# Tuning an antibody Fv against a Streptomyces NIPSNAP family protein

The target is a NIPSNAP family protein from Streptomyces: MITCVVEYVIDSAKIETFERFGRRWMELVGRHGGTHHGYFLPGEGASDKALALFSFPSLAVYEEYRALFGKDPEFIEADRIRDESGCVLRYERTFMRPLLPDAS

The starting Fv, numbered sequentially along each chain: VH: EVQLQESGPSLVKPSQTLSLTCSVTGVRVTNVYLNWIRKFPGNKFEYMGYIDKEGDTEYNPSLKSRISFTRDTSKNQFYLKLNSVTTEDTATYYCAITGKGIWGAGTTVTVSS VL: DVVMTQSPVSLPVSLGDQASISCRSSQSLVLRVGDNLVHWFLQKPGQSPKLLIYKASNRVSGVPDRFSGSGSGTDFTFKISRVEAEDLGVYFCFQFKTNPDTFGGGTKLEIK

All structures and binding effects here are computed rather than measured, and may be mistaken.

## Mutant 1

Heavy-chain T98D with light-chain V33S/T98G is predicted to bind more tightly than the starting design. Heavy-chain T98 has no lasting contact, whereas the aspartate lies against target I76 and forms a salt bridge with target R80. Light-chain S33 touches target H32 as the valine did, and light-chain position 98 makes no stable contact either way. Nearby, light-chain D35 trades a hydrogen bond to target H32 for a salt bridge with target R31.

The new charge pairs plausibly explain the gain, though no change is tested alone. All three carry forward as the best design so far.

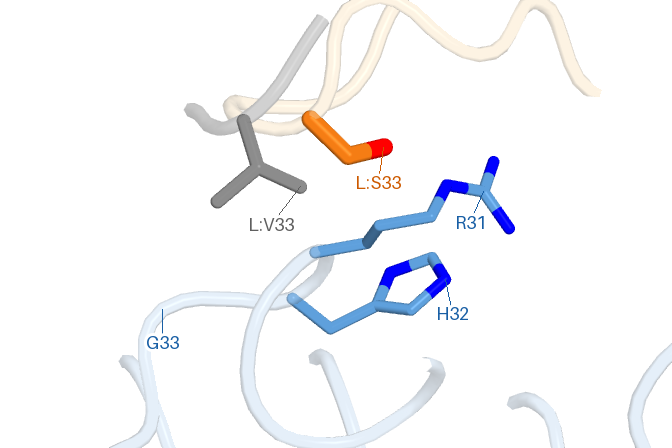
Light-chain V33S beside target R31, H32 and G33, with the old side chain gray, the new one orange and target residues blue. These views use one predicted model apiece and draw its polar contacts as dashes; the discussion ignores those that don't recur across predictions.

## Mutant 2

Combining heavy-chain Y50F with light-chain F96S/D101F gives a mutant predicted to bind far more weakly than the best design so far. All three positions surround target K71. Heavy-chain F50 loses the tyrosine's contact with it, light-chain S96 replaces packing with a hydrogen bond to its backbone, and light-chain F101 touches it but cannot make the aspartate's salt bridge. The Fv also shifts, breaking the bridge to target R80. Leaving these positive charges without their partners is probably costly.

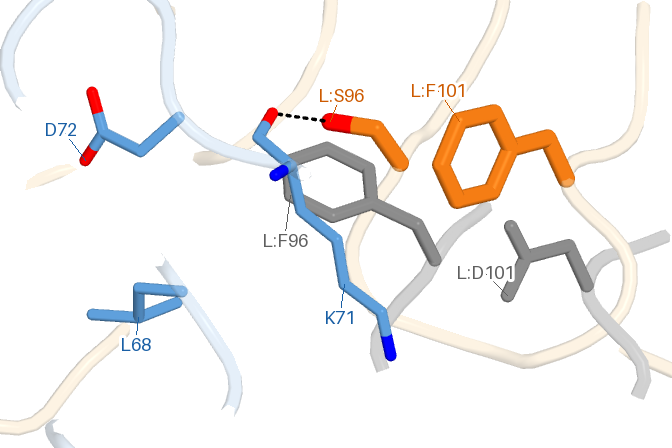
Light-chain F96S/D101F with target L68, K71 and D72.

## Mutant 3

With heavy-chain N31L/Y33E and light-chain D101T, the Fv is predicted to bind much more weakly. Heavy-chain L31 still meets target D83, but heavy-chain E33 reaches only target G70, where the tyrosine also covered F69. Light-chain T101 gives up the salt bridge to target K71. Either the lost ring or the lost charge pair could be responsible.

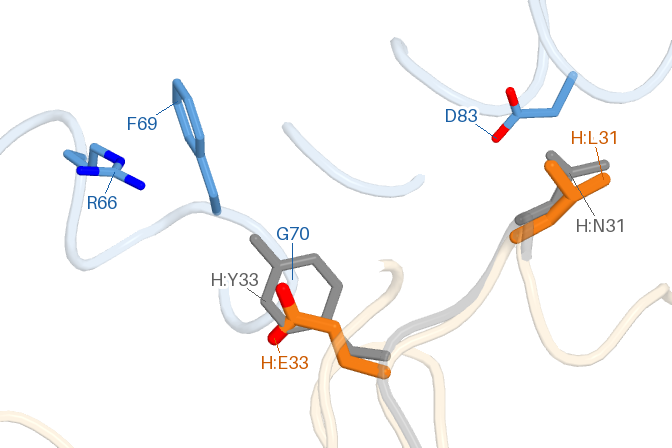
Heavy-chain N31L/Y33E near target R66, F69, G70 and D83.

## Mutant 4

The changes are heavy-chain K53N/G99D and light-chain D101R, and the result is predicted to bind far more weakly. Heavy-chain K53 bridges target D79 and D83, while the asparagine only grazes target R82. Heavy-chain D99 pairs with target R80, but heavy-chain D98 loses that same partner. Light-chain R101 puts a positive charge beside target K71, likely turning attraction into repulsion.

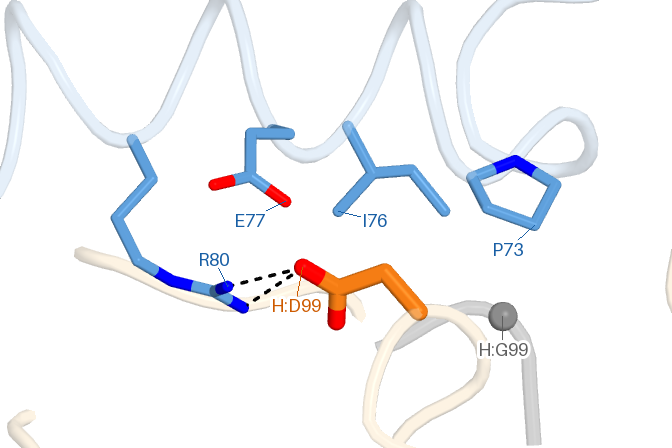
Heavy-chain G99D with target P73, I76, E77 and R80, the old binder overlaid on the new pose.

## Mutant 5

Heavy-chain G99N plus light-chain R32E/S33F is predicted to bind much more weakly. Heavy-chain N99 hydrogen-bonds to the backbone of target K71, which the glycine only brushed, and light-chain F33 extends beyond target H32 to G33 and V61. However, light-chain R32E replaces a salt bridge to target E64 with two neighboring acids. That mismatch may outweigh the added contacts.

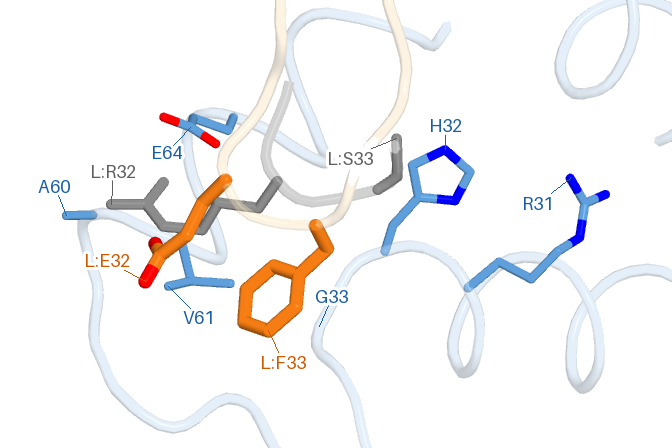
Light-chain R32E/S33F among target R31, H32, G33, A60, V61 and E64.

## Mutant 6

Carrying heavy-chain D98E and light-chain K55N/D101Q, this mutant is predicted to bind about as tightly as the best design so far, which stays in place. Light-chain N55 offers a hydrogen bond to target D72 where the lysine bridged both D72 and E74. Light-chain Q101 likewise reduces a salt bridge to a hydrogen bond, here with target K71.

The pose shifts, and heavy-chain E98 pairs with target K71 instead of R80, while heavy-chain N35 and Y47 add hydrogen bonds to that lysine. These new partners may offset the losses.

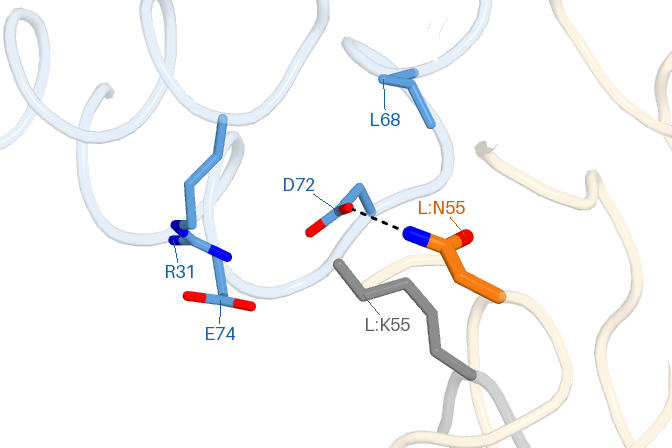
Light-chain K55N with target R31, L68, D72 and E74.

## Mutant 7

Heavy-chain Y33E together with light-chain S33V is predicted to bind more weakly. The glutamate again keeps target G70 but loses F69. The restored valine still touches target H32, while light-chain D35 drops its bridge to target R31 and returns to hydrogen-bonding with H32. Either effect could contribute.

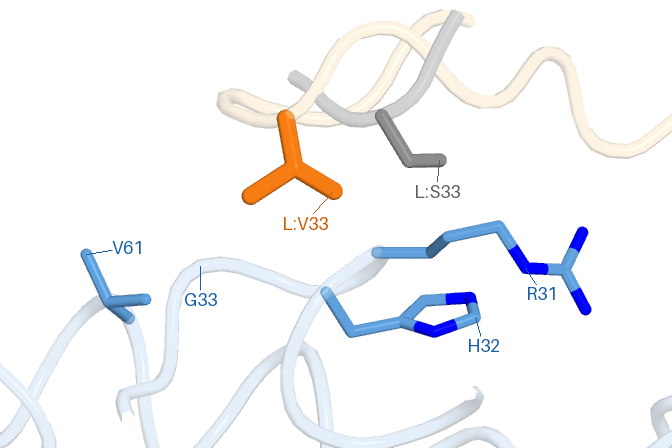
Light-chain S33V next to target R31, H32, G33 and V61.

## Mutant 8

When heavy-chain N31D is paired with light-chain D101S, the Fv is predicted to bind far more weakly. Heavy-chain N31 rests against target D83, but the aspartate hardly reaches it, perhaps because two acids repel. Light-chain S101 loses the bridge to target K71. With no contacts changing elsewhere, these local effects are the likely cause, although their shares cannot be separated.

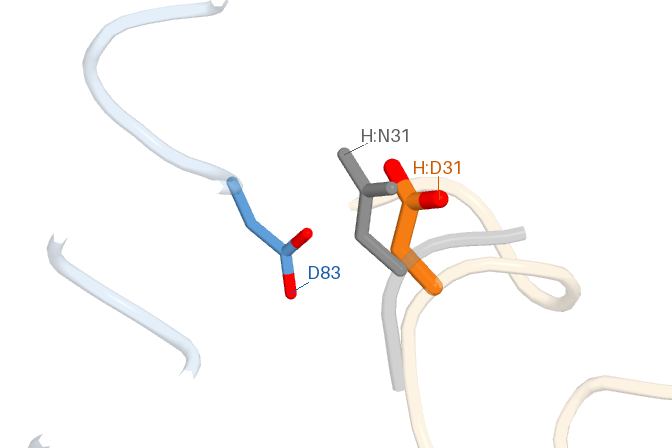
Heavy-chain N31D beside target D83.

## Mutant 9

Heavy-chain Y33E with light-chain L31K/D101Y is predicted to bind more weakly. Light-chain K31 keeps target L68 but loses E64, and light-chain Y101 touches target K71 without pairing its charge. Heavy-chain E33 loses target F69 yet takes over the K71 salt bridge, supported by hydrogen bonds from heavy-chain N35 and Y47. The bridge to target R80 disappears.

As in mutant 6, a substitute acid may soften the loss of light-chain D101. The mutants that remove it without such a substitute fare considerably worse.

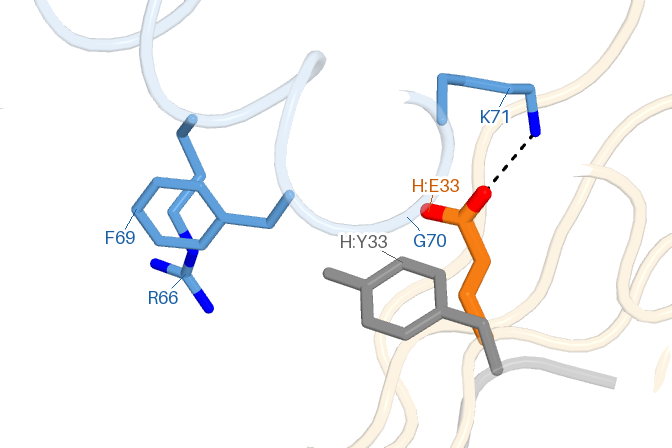
Heavy-chain Y33E with target R66, F69, G70 and K71.

## Mutant 10

This mutant joins heavy-chain Y33K/Y50L to light-chain Y54D and is predicted to bind much more weakly. Beforehand, heavy-chain Y33 covers target F69 and G70, heavy-chain Y50 meets target K71, and light-chain Y54 lies against target P73. The mutant cannot be placed reliably on the target, so its contacts are unknown and lost packing is only a possible explanation.

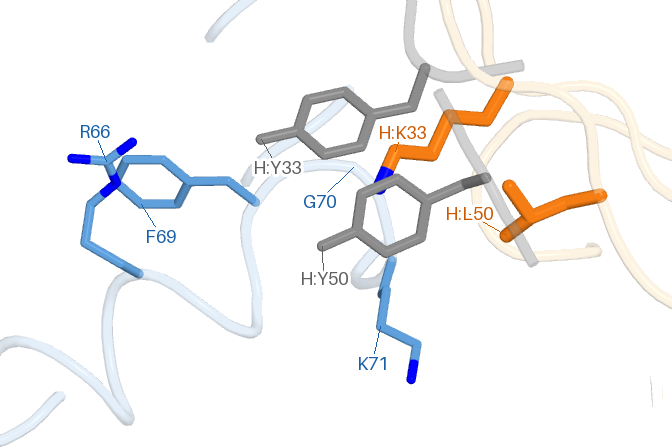
Heavy-chain Y33K/Y50L with target R66, F69, G70 and K71.

## Mutant 11

With heavy-chain V29A and light-chain L31A/N58K, the Fv is predicted to bind more tightly. Light-chain K58 forms a salt bridge with target E74, where the asparagine had no regular partner. Shortening light-chain L31 removes its contacts with target E64 and L68, while light-chain F96 picks up target L68 and D72. Heavy-chain position 29 has no lasting contact before or after.

An extra positive charge at the target's acidic D72 and E74 patch is a reasonable explanation, though it is not isolated. All three changes enter the best design so far.

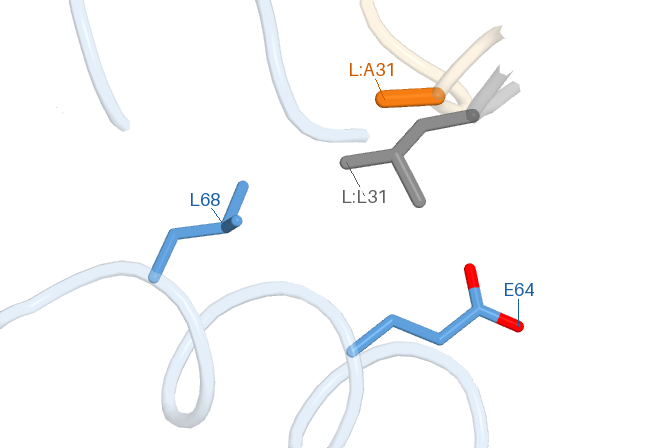
Light-chain L31A near target E64 and L68.

## Mutant 12

Heavy-chain K100L plus light-chain Y54V is predicted to bind more tightly than mutant 11, and both changes carry forward. Neither residue at heavy-chain position 100 holds a stable contact, and light-chain V54, in the framework, meets target P73 as the tyrosine did. Light-chain K55 no longer sits near the like charge of target R31, which might help, but it also loses packing against target E74. The contacts do not clearly explain this gain.

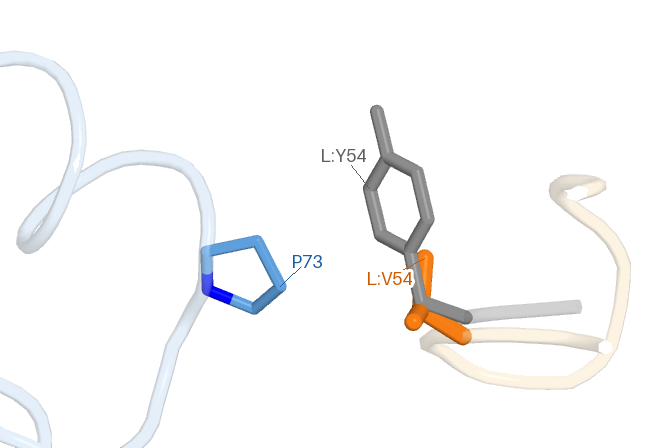
Light-chain Y54V beside target P73.

## Mutant 13

Adding heavy-chain G99L and light-chain R32F/F96Q yields an Fv predicted to bind far more weakly than the best design so far. Heavy-chain L99 gains a backbone hydrogen bond to target G70 and presses against K71 and P73. Light-chain F32 stays on target H32 but forfeits the E64 salt bridge, and light-chain Q96 retains target K71 while losing L68 and D72. As in mutant 5, added contacts at heavy-chain position 99 seem unable to make up for losses elsewhere, or bring a cost of their own.

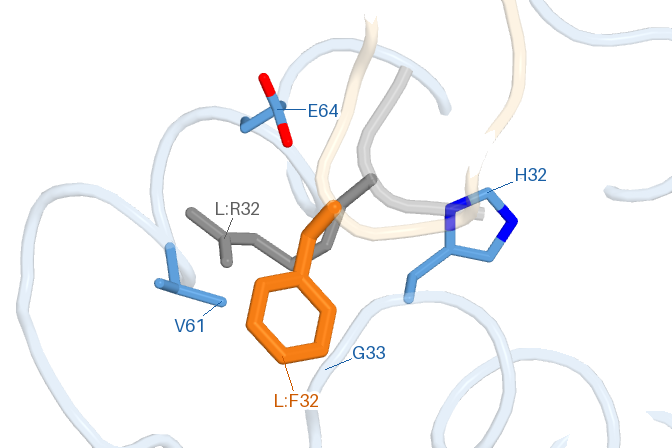
Light-chain R32F with target H32, G33, V61 and E64.

## Mutant 14

Heavy-chain N31Y/Y33L with light-chain S33T is predicted to bind more weakly. Heavy-chain Y31 preserves the contact with target D83, and light-chain T33 those with target R31 and H32. The clearest loss is at heavy-chain position 33, where the tyrosine by now also hydrogen-bonds to target R66. Leucine keeps target G70 but loses R66 and F69, suggesting that hydrophobicity alone cannot replace a ring bearing a hydroxyl.

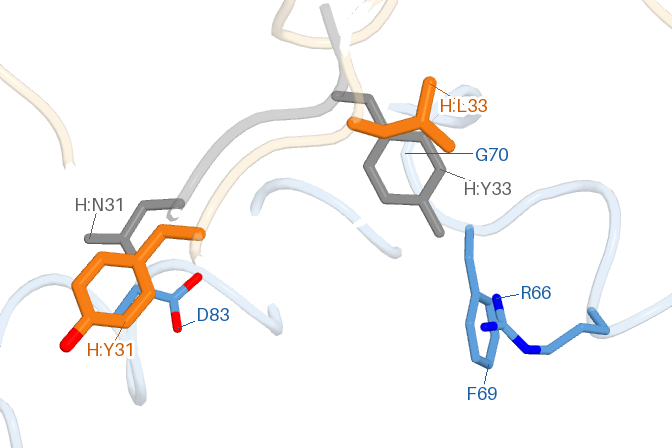
Heavy-chain N31Y/Y33L near target R66, F69, G70 and D83.

## Mutant 15

The changes are heavy-chain E54L/D98T and light-chain K55R, and the mutant is predicted to bind much more weakly. Heavy-chain L54 loses the glutamate's hydrogen bond to target Y91, and heavy-chain T98 loses the bridge to target R80. Light-chain R55 preserves the bridges to target D72 and E74, so the two missing acids are the likelier cause.

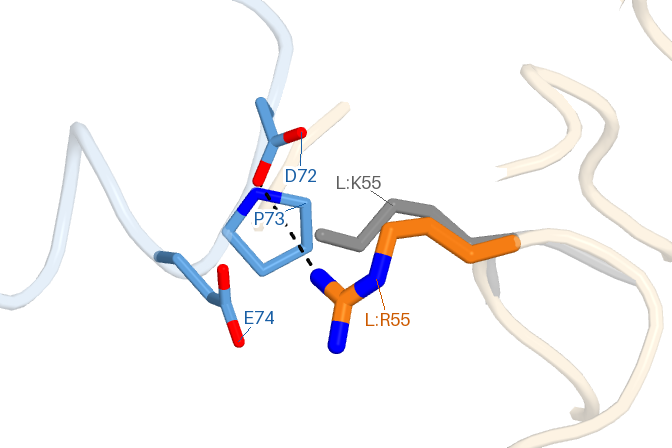
Light-chain K55R with target D72, P73 and E74.

## Mutant 16

With heavy-chain N31D/K53F/G99I, the Fv is predicted to bind far more weakly. Heavy-chain F53 lies against target D79 but loses the lysine's bridges to D79 and D83, while heavy-chain D31 brings a negative charge to target D83 in place of a neutral contact. Heavy-chain I99 packs against target K71, P73 and I76, apparently without compensating for the mismatch at this acidic patch.

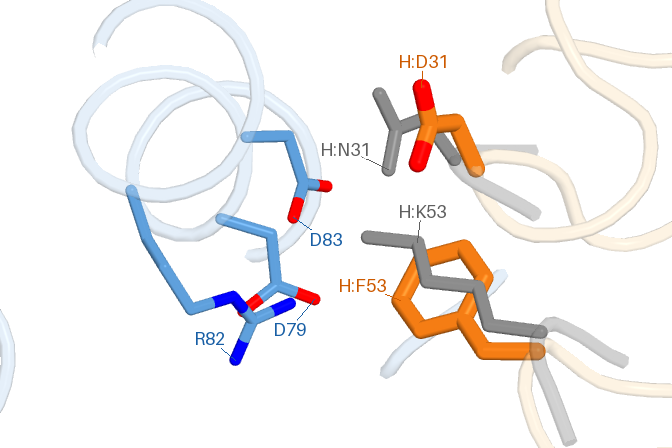
Heavy-chain N31D/K53F beside target D79, R82 and D83.

## The final design

Mutant 12 is the best overall and is predicted to bind far more tightly than the starting design, with a confidently modelled interface. It carries heavy-chain V29A/T98D/K100L and light-chain L31A/V33S/Y54V/N58K/T98G.

Its sequence: VH: EVQLQESGPSLVKPSQTLSLTCSVTGVRATNVYLNWIRKFPGNKFEYMGYIDKEGDTEYNPSLKSRISFTRDTSKNQFYLKLNSVTTEDTATYYCAIDGLGIWGAGTTVTVSS VL: DVVMTQSPVSLPVSLGDQASISCRSSQSLVARSGDNLVHWFLQKPGQSPKLLIVKASKRVSGVPDRFSGSGSGTDFTFKISRVEAEDLGVYFCFQFKGNPDTFGGGTKLEIK

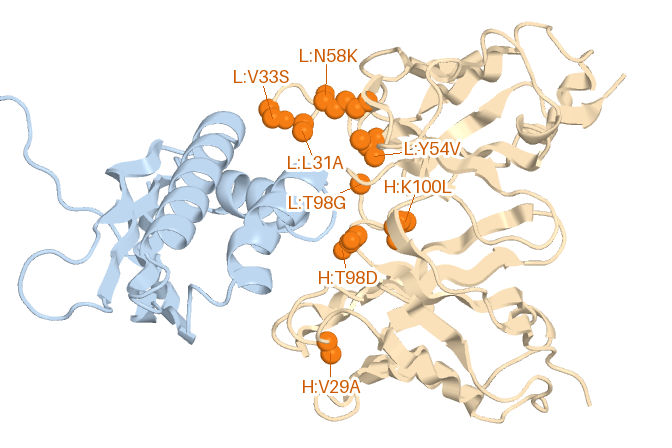
The final complex, with the target pale blue, the binder pale orange and side chains that differ from the start as orange spheres.

## What this target wants from a binder

The predictions chiefly favor matched charges, although every mutant combines changes and each position's role is inferred. Target K71 wants an acid, supplied by light-chain D101 and flanked by the rings of heavy-chain Y50 and light-chain F96. Target R80 suits the acid at heavy-chain D98, though one shifted pose manages without that pair. The target's acids call for positive partners: heavy-chain K53 for D79 and D83, light-chain R32 for E64, and light-chain K55 for D72 and E74. Light-chain K58 may help there too, but its bridge is not among the final model's main contacts.

Around these pairs, the predictions favor tyrosine at heavy-chain position 33, against target R66, F69 and G70, and a hydrogen-bonding partner for target Y91 at heavy-chain position 54. Smaller side chains suffice at light-chain positions 31, 33 and 54.

They argue against leaving target K71 without an acid, placing acids beside target E64 or D83, and stripping the aromatic rings around target F69 to K71. Glycine is also the safer choice at heavy-chain position 99: every mutant that replaces it gains contacts there, yet is predicted to bind far more weakly, always while also losing a salt bridge elsewhere.